Designing a nanobody against a Microbulbifer lipoprotein

A histidine on a helix was the most distinctive residue of this site on a Microbulbifer lipoprotein, a surface that also took in beta strands and loops. All structures and binding effects described here came from computer prediction, and none was measured at the bench.

The target, possibly a single domain of the protein: MMVLTIGCAQHSDSSEIVINEVTGSGTDENKTEFCSDFTVSLESAEDFFRKAKPISLKQLHDEHDYLPCYSYGTASVGSKSCTWEIRAGNTAELKCGTTVQLFACDDCLPPQ

The starting nanobody: QVQLVESGGGLVQAGGSLRLSCAASGFTFSELVSWWYRQAPGKEREWVAAIETIDGGPWYADSVKGRFTISRDNAKNTVYLQMNSLKPEDTAVYYCNVYIEIDENLFEMYWGQGTQVTVSA

Residues are numbered sequentially along each chain, without an antibody scheme. Every mutation was made in the binder, and each round was built on the running best and compared with it.

1. The first round tried Tyr99Thr/Ile102Gly/Phe107His in CDR3. The starting design had no reliable placement on the target, so the old residues had no assignable contacts. The variant ranked lower and was dropped. It could not be placed either, which left the reason unknown.

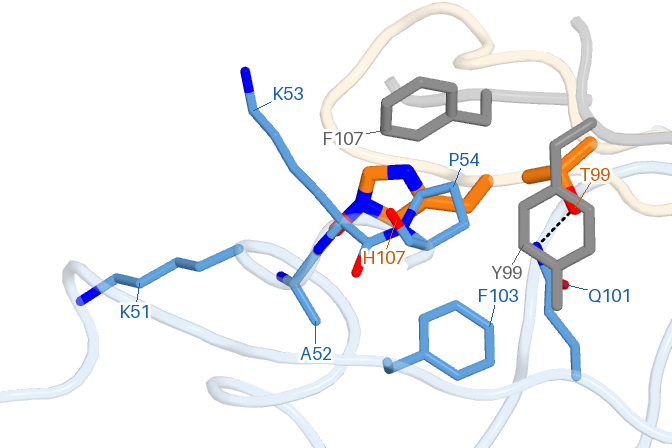
Phe107His and Tyr99Thr near target Lys53, Pro54 and Gln101, with the old binder overlaid on the new pose, old side chains gray, new ones orange and target residues blue. Dashes in these pictures mark polar contacts in a single prediction; the description keeps to bonds found in a majority of the models.

2. Glu52Gln/Trp59Gln/Glu108Tyr changed CDR2 and CDR3, again at positions without known partners. This combination was predicted to bind more weakly, and the start remained the running best. No dependable binding mode emerged to explain the result.

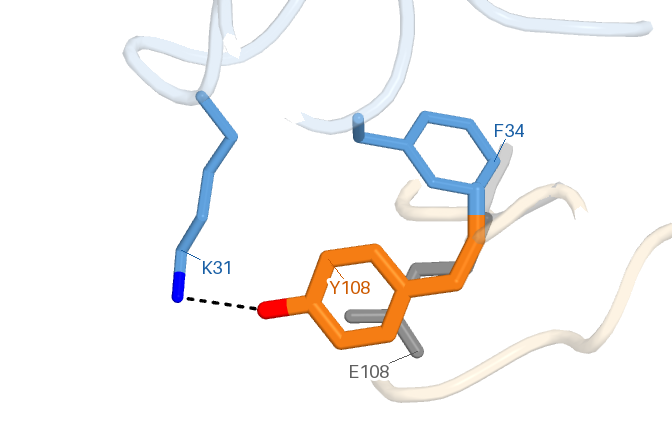
Glu108Tyr near target Lys31 and Phe34, with the old binder overlaid on the new pose.

3. Phe107Asp alone exchanged an aromatic ring, its contacts still undefined, for a small acid. The mutation was predicted to be harmful and was discarded. Position 107 may have disfavored charge, although the placement stayed too uncertain to show why.

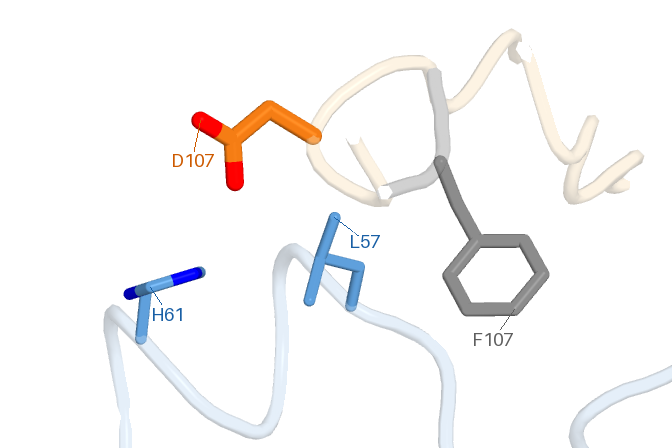
Phe107Asp near target Leu57 and His61, with the old binder overlaid on the new pose.

4. Asn105Tyr/Phe107Leu replaced two CDR3 residues that had no established contacts. The design ranked higher and became the running best, now with a credible pose. Binder Tyr105 lay against target Pro54, Ile55 and Ser56, while binder Leu107 nestled among target Leu57, Val100 and Leu102 and formed a main-chain hydrogen bond with Val100. A ring against proline and a leucine in a greasy patch both bury nonpolar surface, so either mutation could have helped.

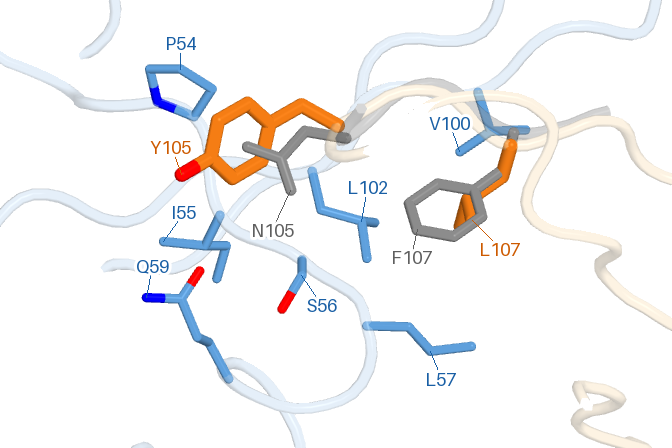
Phe107Leu and Asn105Tyr with target Pro54, Ile55, Ser56, Leu57, Val100 and Leu102.

5. Next came Leu106Arg/Leu107Asn/Glu108Leu. Binder Leu106 had touched target Gln101, Leu107 had filled the hydrophobic patch, and Glu108 had hydrogen-bonded to target Thr98. The variant ranked far lower and was rejected. It no longer had a defined pose, plausibly because a polar amide suited the patch poorly and leucine at 108 could not make a side-chain hydrogen bond.

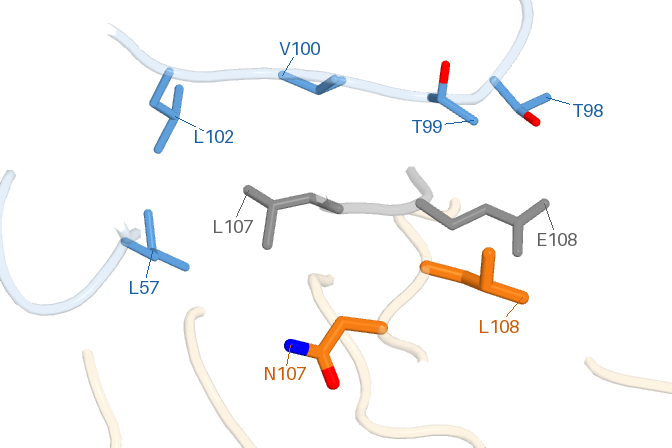
Leu107Asn and Glu108Leu, superimposed on the earlier pose, near target Leu57, Thr98, Val100 and Leu102.

6. In Gly57Arg/Tyr99Leu, the binder's CDR2 glycine had lacked a consistent partner, and its tyrosine had rested on target Val100. The pair was predicted to boost binding and was kept. Binder Leu99 still met Val100, but the pose shifted, and binder Leu32 replaced Val33 against target Leu57. The smaller residue at 99 may have allowed a better fit. The new arginine had no persistent contact at this stage, though its contribution could not be separated.

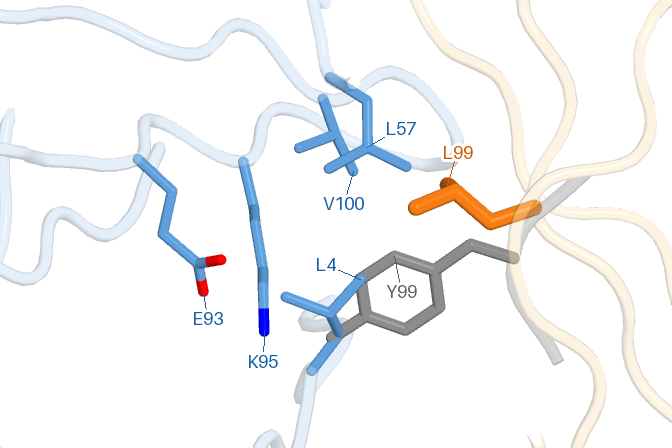
Tyr99Leu with target Leu57, Lys95 and Val100.

7. Glu52Tyr/Leu107Ala/Glu108Gly altered a glutamate that grazed target His61, the leucine on target Val100 and Leu102, and the glutamate bonded to target Thr98. Predicted binding was much weaker, so the running best stood. The binder could no longer be placed reliably. Trimming adjacent side chains probably removed packing, and glycine may have loosened the loop.

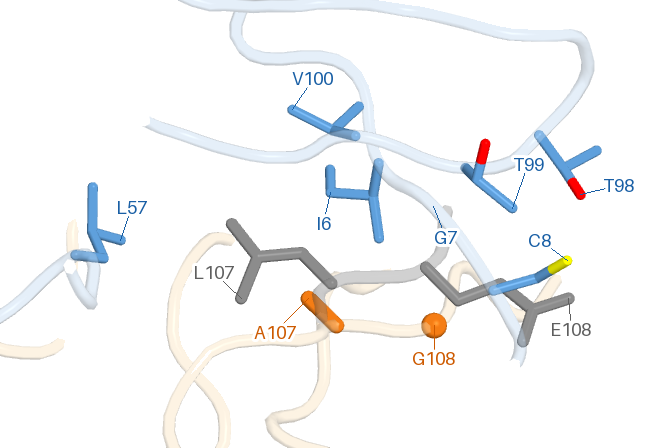
Leu107Ala and Glu108Gly near target Leu57, Thr98, Thr99 and Val100.

8. This round made Val33Glu/Glu108Gln/Met109Glu. Binder Val33, in CDR1, had only brushed target Leu57, while Glu108 and the backbone of Met109 had hydrogen-bonded to target Thr98. The set ranked higher and was carried forward. In a shifted pose, binder Glu33 took over from Leu32 against target Leu57, Gln108 added a bond to the target's Thr98 backbone, and Glu109 kept its main-chain bond while forming a salt bridge with target Lys95. Better polar pairing along this stretch was a likely contributor.

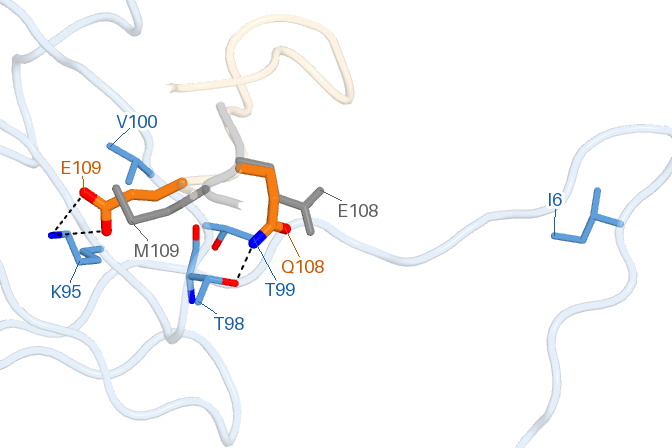
Glu108Gln and Met109Glu with target Lys95, Thr98, Thr99 and Val100.

9. Ile54Gln/Tyr105Lys/Glu109Arg replaced an isoleucine at the edge of target Lys58, the tyrosine on target Pro54 through Ser56, and the acid paired with target Lys95. The result ranked far lower and was set aside. No trustworthy pose remained. An arginine facing lysine would turn attraction into repulsion, and losing the ring may have compounded that.

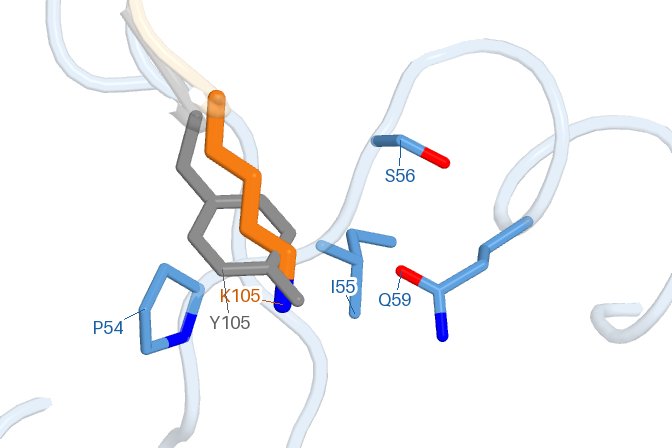
Tyr105Lys near target Pro54, Ile55, Ser56 and Gln59.

10. Before Glu33Asp/Tyr105Arg/Leu106Ile, these binder positions had touched target Leu57, Pro54 through Ser56, and Gln101, respectively. The mutations were predicted to diminish binding sharply and were not kept. Binder Asp33 had no lasting contact, Arg105 bonded to the backbone of target Pro54 but lost Ser56, and Ile106 moved to target Thr99. The added hydrogen bond apparently could not make up for the shorter acid and the missing ring.

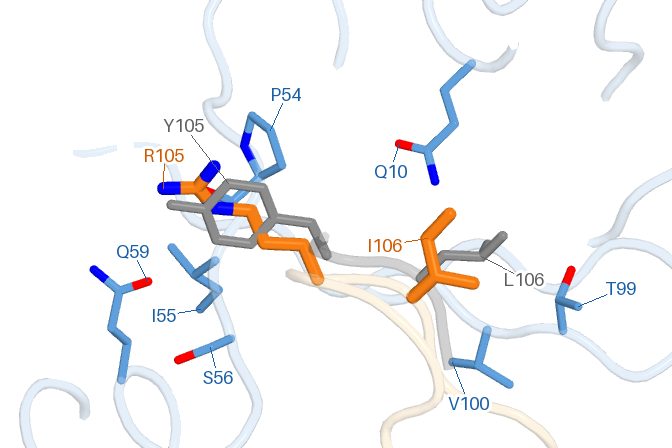
Tyr105Arg and Leu106Ile with target Pro54, Ile55, Ser56 and Thr99.

11. Leu32Ala/Ile54Asp/Asp103Thr changed a residue in each CDR, of which only Ile54 had even skimmed the target, at Lys58. Predicted to bind more tightly, this design became the running best. None of the new side chains held a steady contact, although binder Glu109 gained packing against target Val100. The benefit may have been indirect, through loop shape.

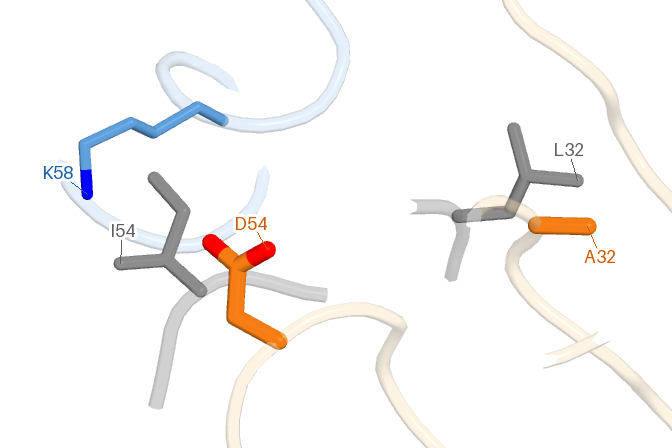
Ile54Asp and Leu32Ala with target Lys58.

12. Leu106Ala shortened the CDR3 side chain that had leaned on target Gln101. It was predicted to be harmless, ranking about level, and the running best kept its leucine. The alanine just reached target Val100, binder Trp47 gained contact with target Tyr66, and binder Gln108 lost its bond to the target's Thr98 backbone. A large side chain at 106 therefore seemed dispensable.

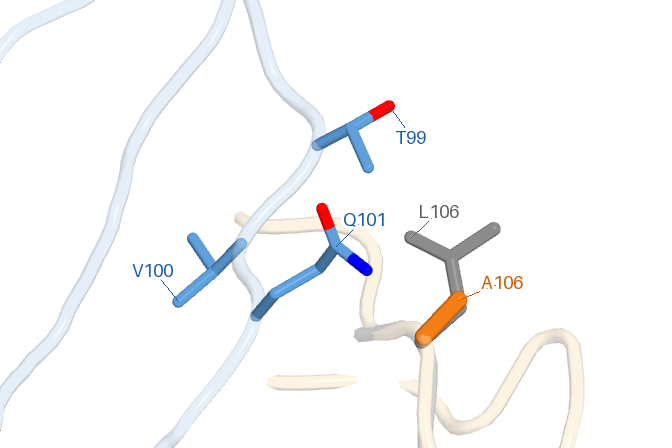
Leu106Ala with target Thr99, Val100 and Gln101.

13. Tyr105Leu/Leu107Lys swapped the ring lying on target Pro54 through Ser56 and the leucine touching target Val100 and Leu102. The pair ranked much lower and was dropped. Binder Leu105 reached the same residues as the tyrosine, whereas Lys107 retained only the backbone bond to target Val100. Lost hydrophobic packing at 107 was the likeliest cause, though a poorer fit at 105 remained possible.

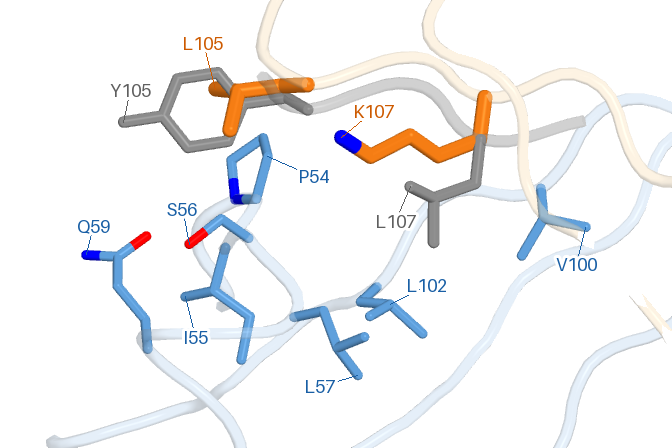
Tyr105Leu and Leu107Lys with target Pro54, Ile55, Ser56, Val100 and Leu102.

14. Leu106Gly/Leu107Ile/Glu109Pro affected the segment that had touched target Gln101 and Leu102, paired with the backbone of target Val100 and Thr98, and bridged to target Lys95. It was predicted to be very harmful and was rejected. The pose became uncertain. Proline lacks both a charge and a backbone amide hydrogen, and glycine adds flexibility, so the strand-like pairing may have failed. Isoleucine could not be judged separately.

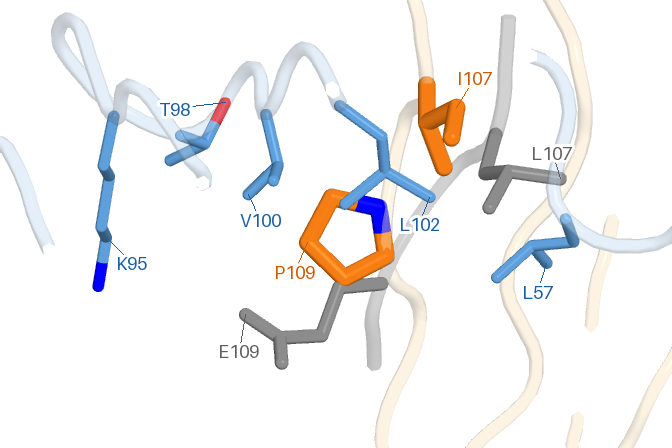
Leu107Ile and Glu109Pro near target Lys95, Thr98, Val100 and Leu102.

15. With Leu99Pro/Glu104Ser, the binder exchanged a leucine resting on target Val100 and a glutamate in marginal contact with target Ser56. The variant ranked far below the running best and went no further. Binder Pro99 only grazed target Leu57, and Ser104 had no regular partner. Besides giving up packing, proline may have distorted the base of CDR3.

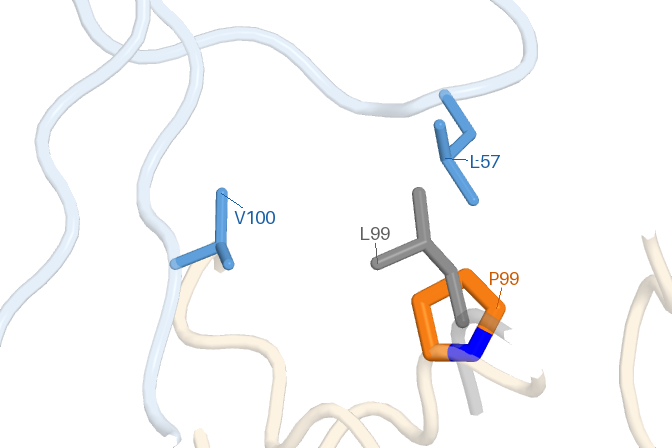
Leu99Pro with target Leu57 and Val100.

16. Glu33Arg/Gln108Ile followed. By now binder Glu33 lay against target Leu57 and His61 and hydrogen-bonded to the histidine, while Gln108 bonded to target Thr98. The design was predicted to bind more weakly and was not adopted. Binder Arg33 kept only the target's Leu57, Ile108 touched target Thr98 and Thr99 without hydrogen bonds, and Glu109 came off target Val100. Nonpolar contact seemed a poor substitute for the lost polar bonds.

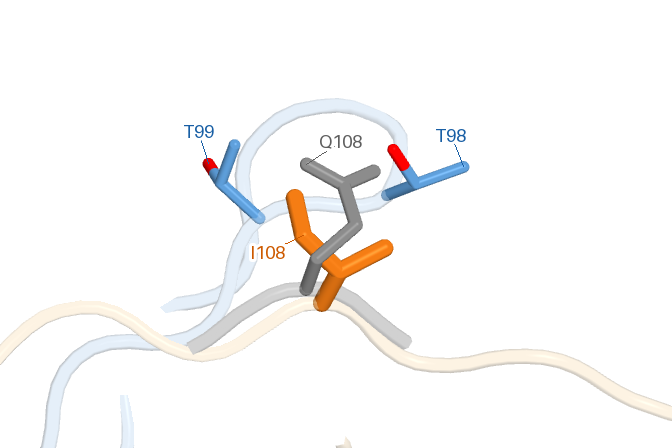
Gln108Ile with target Thr98 and Thr99.

17. Glu104Tyr/Leu106Met/Glu109Asp replaced residues that had, in order, skimmed target Ser56, touched target Gln101, and engaged target Lys95, Thr98 and Val100. It ranked far lower, leaving the running best unchanged. Binder Tyr104 found no stable partner, Met106 added target Thr99, and Asp109 kept the salt bridge and backbone bond while packing against target Thr98 instead of Val100. These modest contact changes did not explain so large a drop.

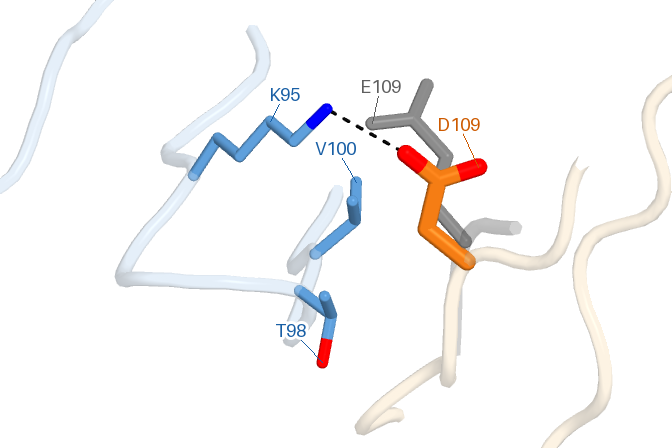
Glu109Asp with target Lys95, Thr98 and Val100.

18. Leu99Ala/Tyr105Leu/Leu107Asn changed side chains that together had covered target Pro54 through Ser56, Val100 and Leu102. The set was predicted to diminish binding greatly and was discarded. Binder Leu105 preserved the tyrosine's partners, but Ala99 hardly reached target Leu57, and Glu33 lost its contact there. Binder Asn107 gained a hydrogen bond to the backbone of target Val100 while giving up its packing. Reduced hydrophobic burial was again the probable cost.

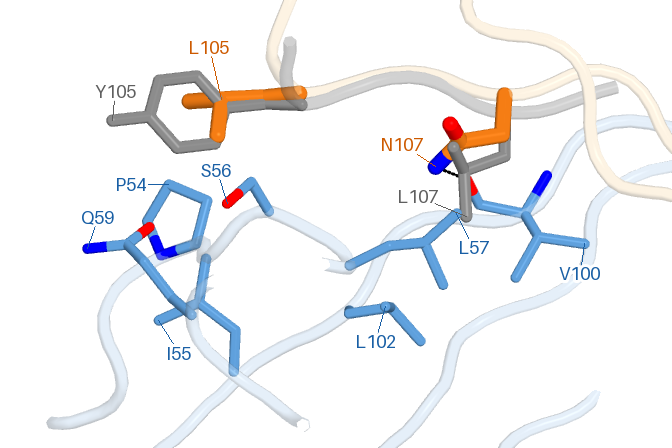
Tyr105Leu and Leu107Asn with target Pro54, Ser56, Leu57, Val100 and Leu102.

19. Phe29Leu altered a CDR1 residue that had made no sustained contact with the target. It ranked far higher and became the running best. Leu29 also stayed off the interface, but binder framework residue Trp47 gained a hydrogen bond to target Asp28 and packing against target Tyr66, while Gln108 lost its bond to the target's Thr98 backbone. Internal repacking may have adjusted how the framework met the target. Apart from the Asp28 bond, the same shifts had brought no gain in round 12, so the contacts gave only a partial explanation.

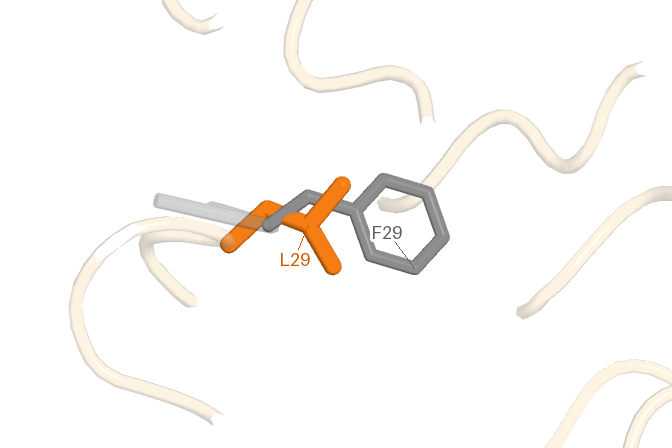
Phe29Leu in the binder, with no target residue near enough to be drawn.

The best design overall came from round 19: QVQLVESGGGLVQAGGSLRLSCAASGFTLSEAESWWYRQAPGKEREWVAAIETDDGRPWYADSVKGRFTISRDNAKNTVYLQMNSLKPEDTAVYYCNVLIEITEYLLQEYWGQGTQVTVSA

It carried Phe29Leu/Leu32Ala/Val33Glu/Ile54Asp/Gly57Arg/Tyr99Leu/Asp103Thr/Asn105Tyr/Phe107Leu/Glu108Gln/Met109Glu, ranked far higher than the start, and had a confidently predicted interface.

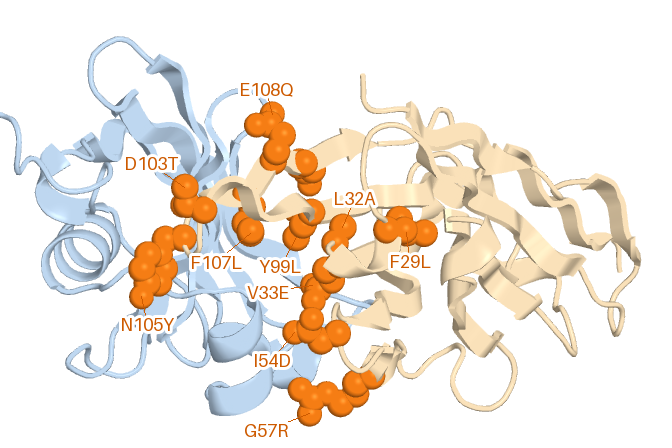
The whole final complex, with the target pale blue, the binder pale orange and side chains that differ from the start as orange spheres.

For this target, the predictions favored a CDR3 that paired its backbone with target Thr98 and Val100 and covered the neighboring hydrophobic patch. That meant leucine at binder 107 against target Leu57, Val100 and Leu102, a supporting leucine at binder 99, and tyrosine at 105 over target Pro54 through Ser56. Alongside them, glutamine at 108 hydrogen-bonded to target Thr98, and glutamate at 109 paired with target Lys95. Position 106 tolerated alanine. Most of these preferences were inferred from combined mutations.

Around that core, binder Glu33 hydrogen-bonded to target His61, binder Glu52 and Trp59 flanked the same histidine, and binder Arg57 formed a salt bridge with target Asp62. The framework contributed too: binder Trp47 met target Asp28 and Tyr66, and binder residues 61 to 63 engaged target Glu29 and Lys31. Away from the interface, leucine was strongly favored over phenylalanine at binder 29.

The predictions disfavored designs with a charged, polar or tiny residue at binder 107, proline at 99 or 109, a basic residue at 33, 105 or 109, or a side chain unable to hydrogen-bond at 108. Variants that gained a hydrogen bond while giving up packing at 105 or 107 also ranked far lower, so the modelled preference was to keep that nonpolar surface covered and place polar partners around it.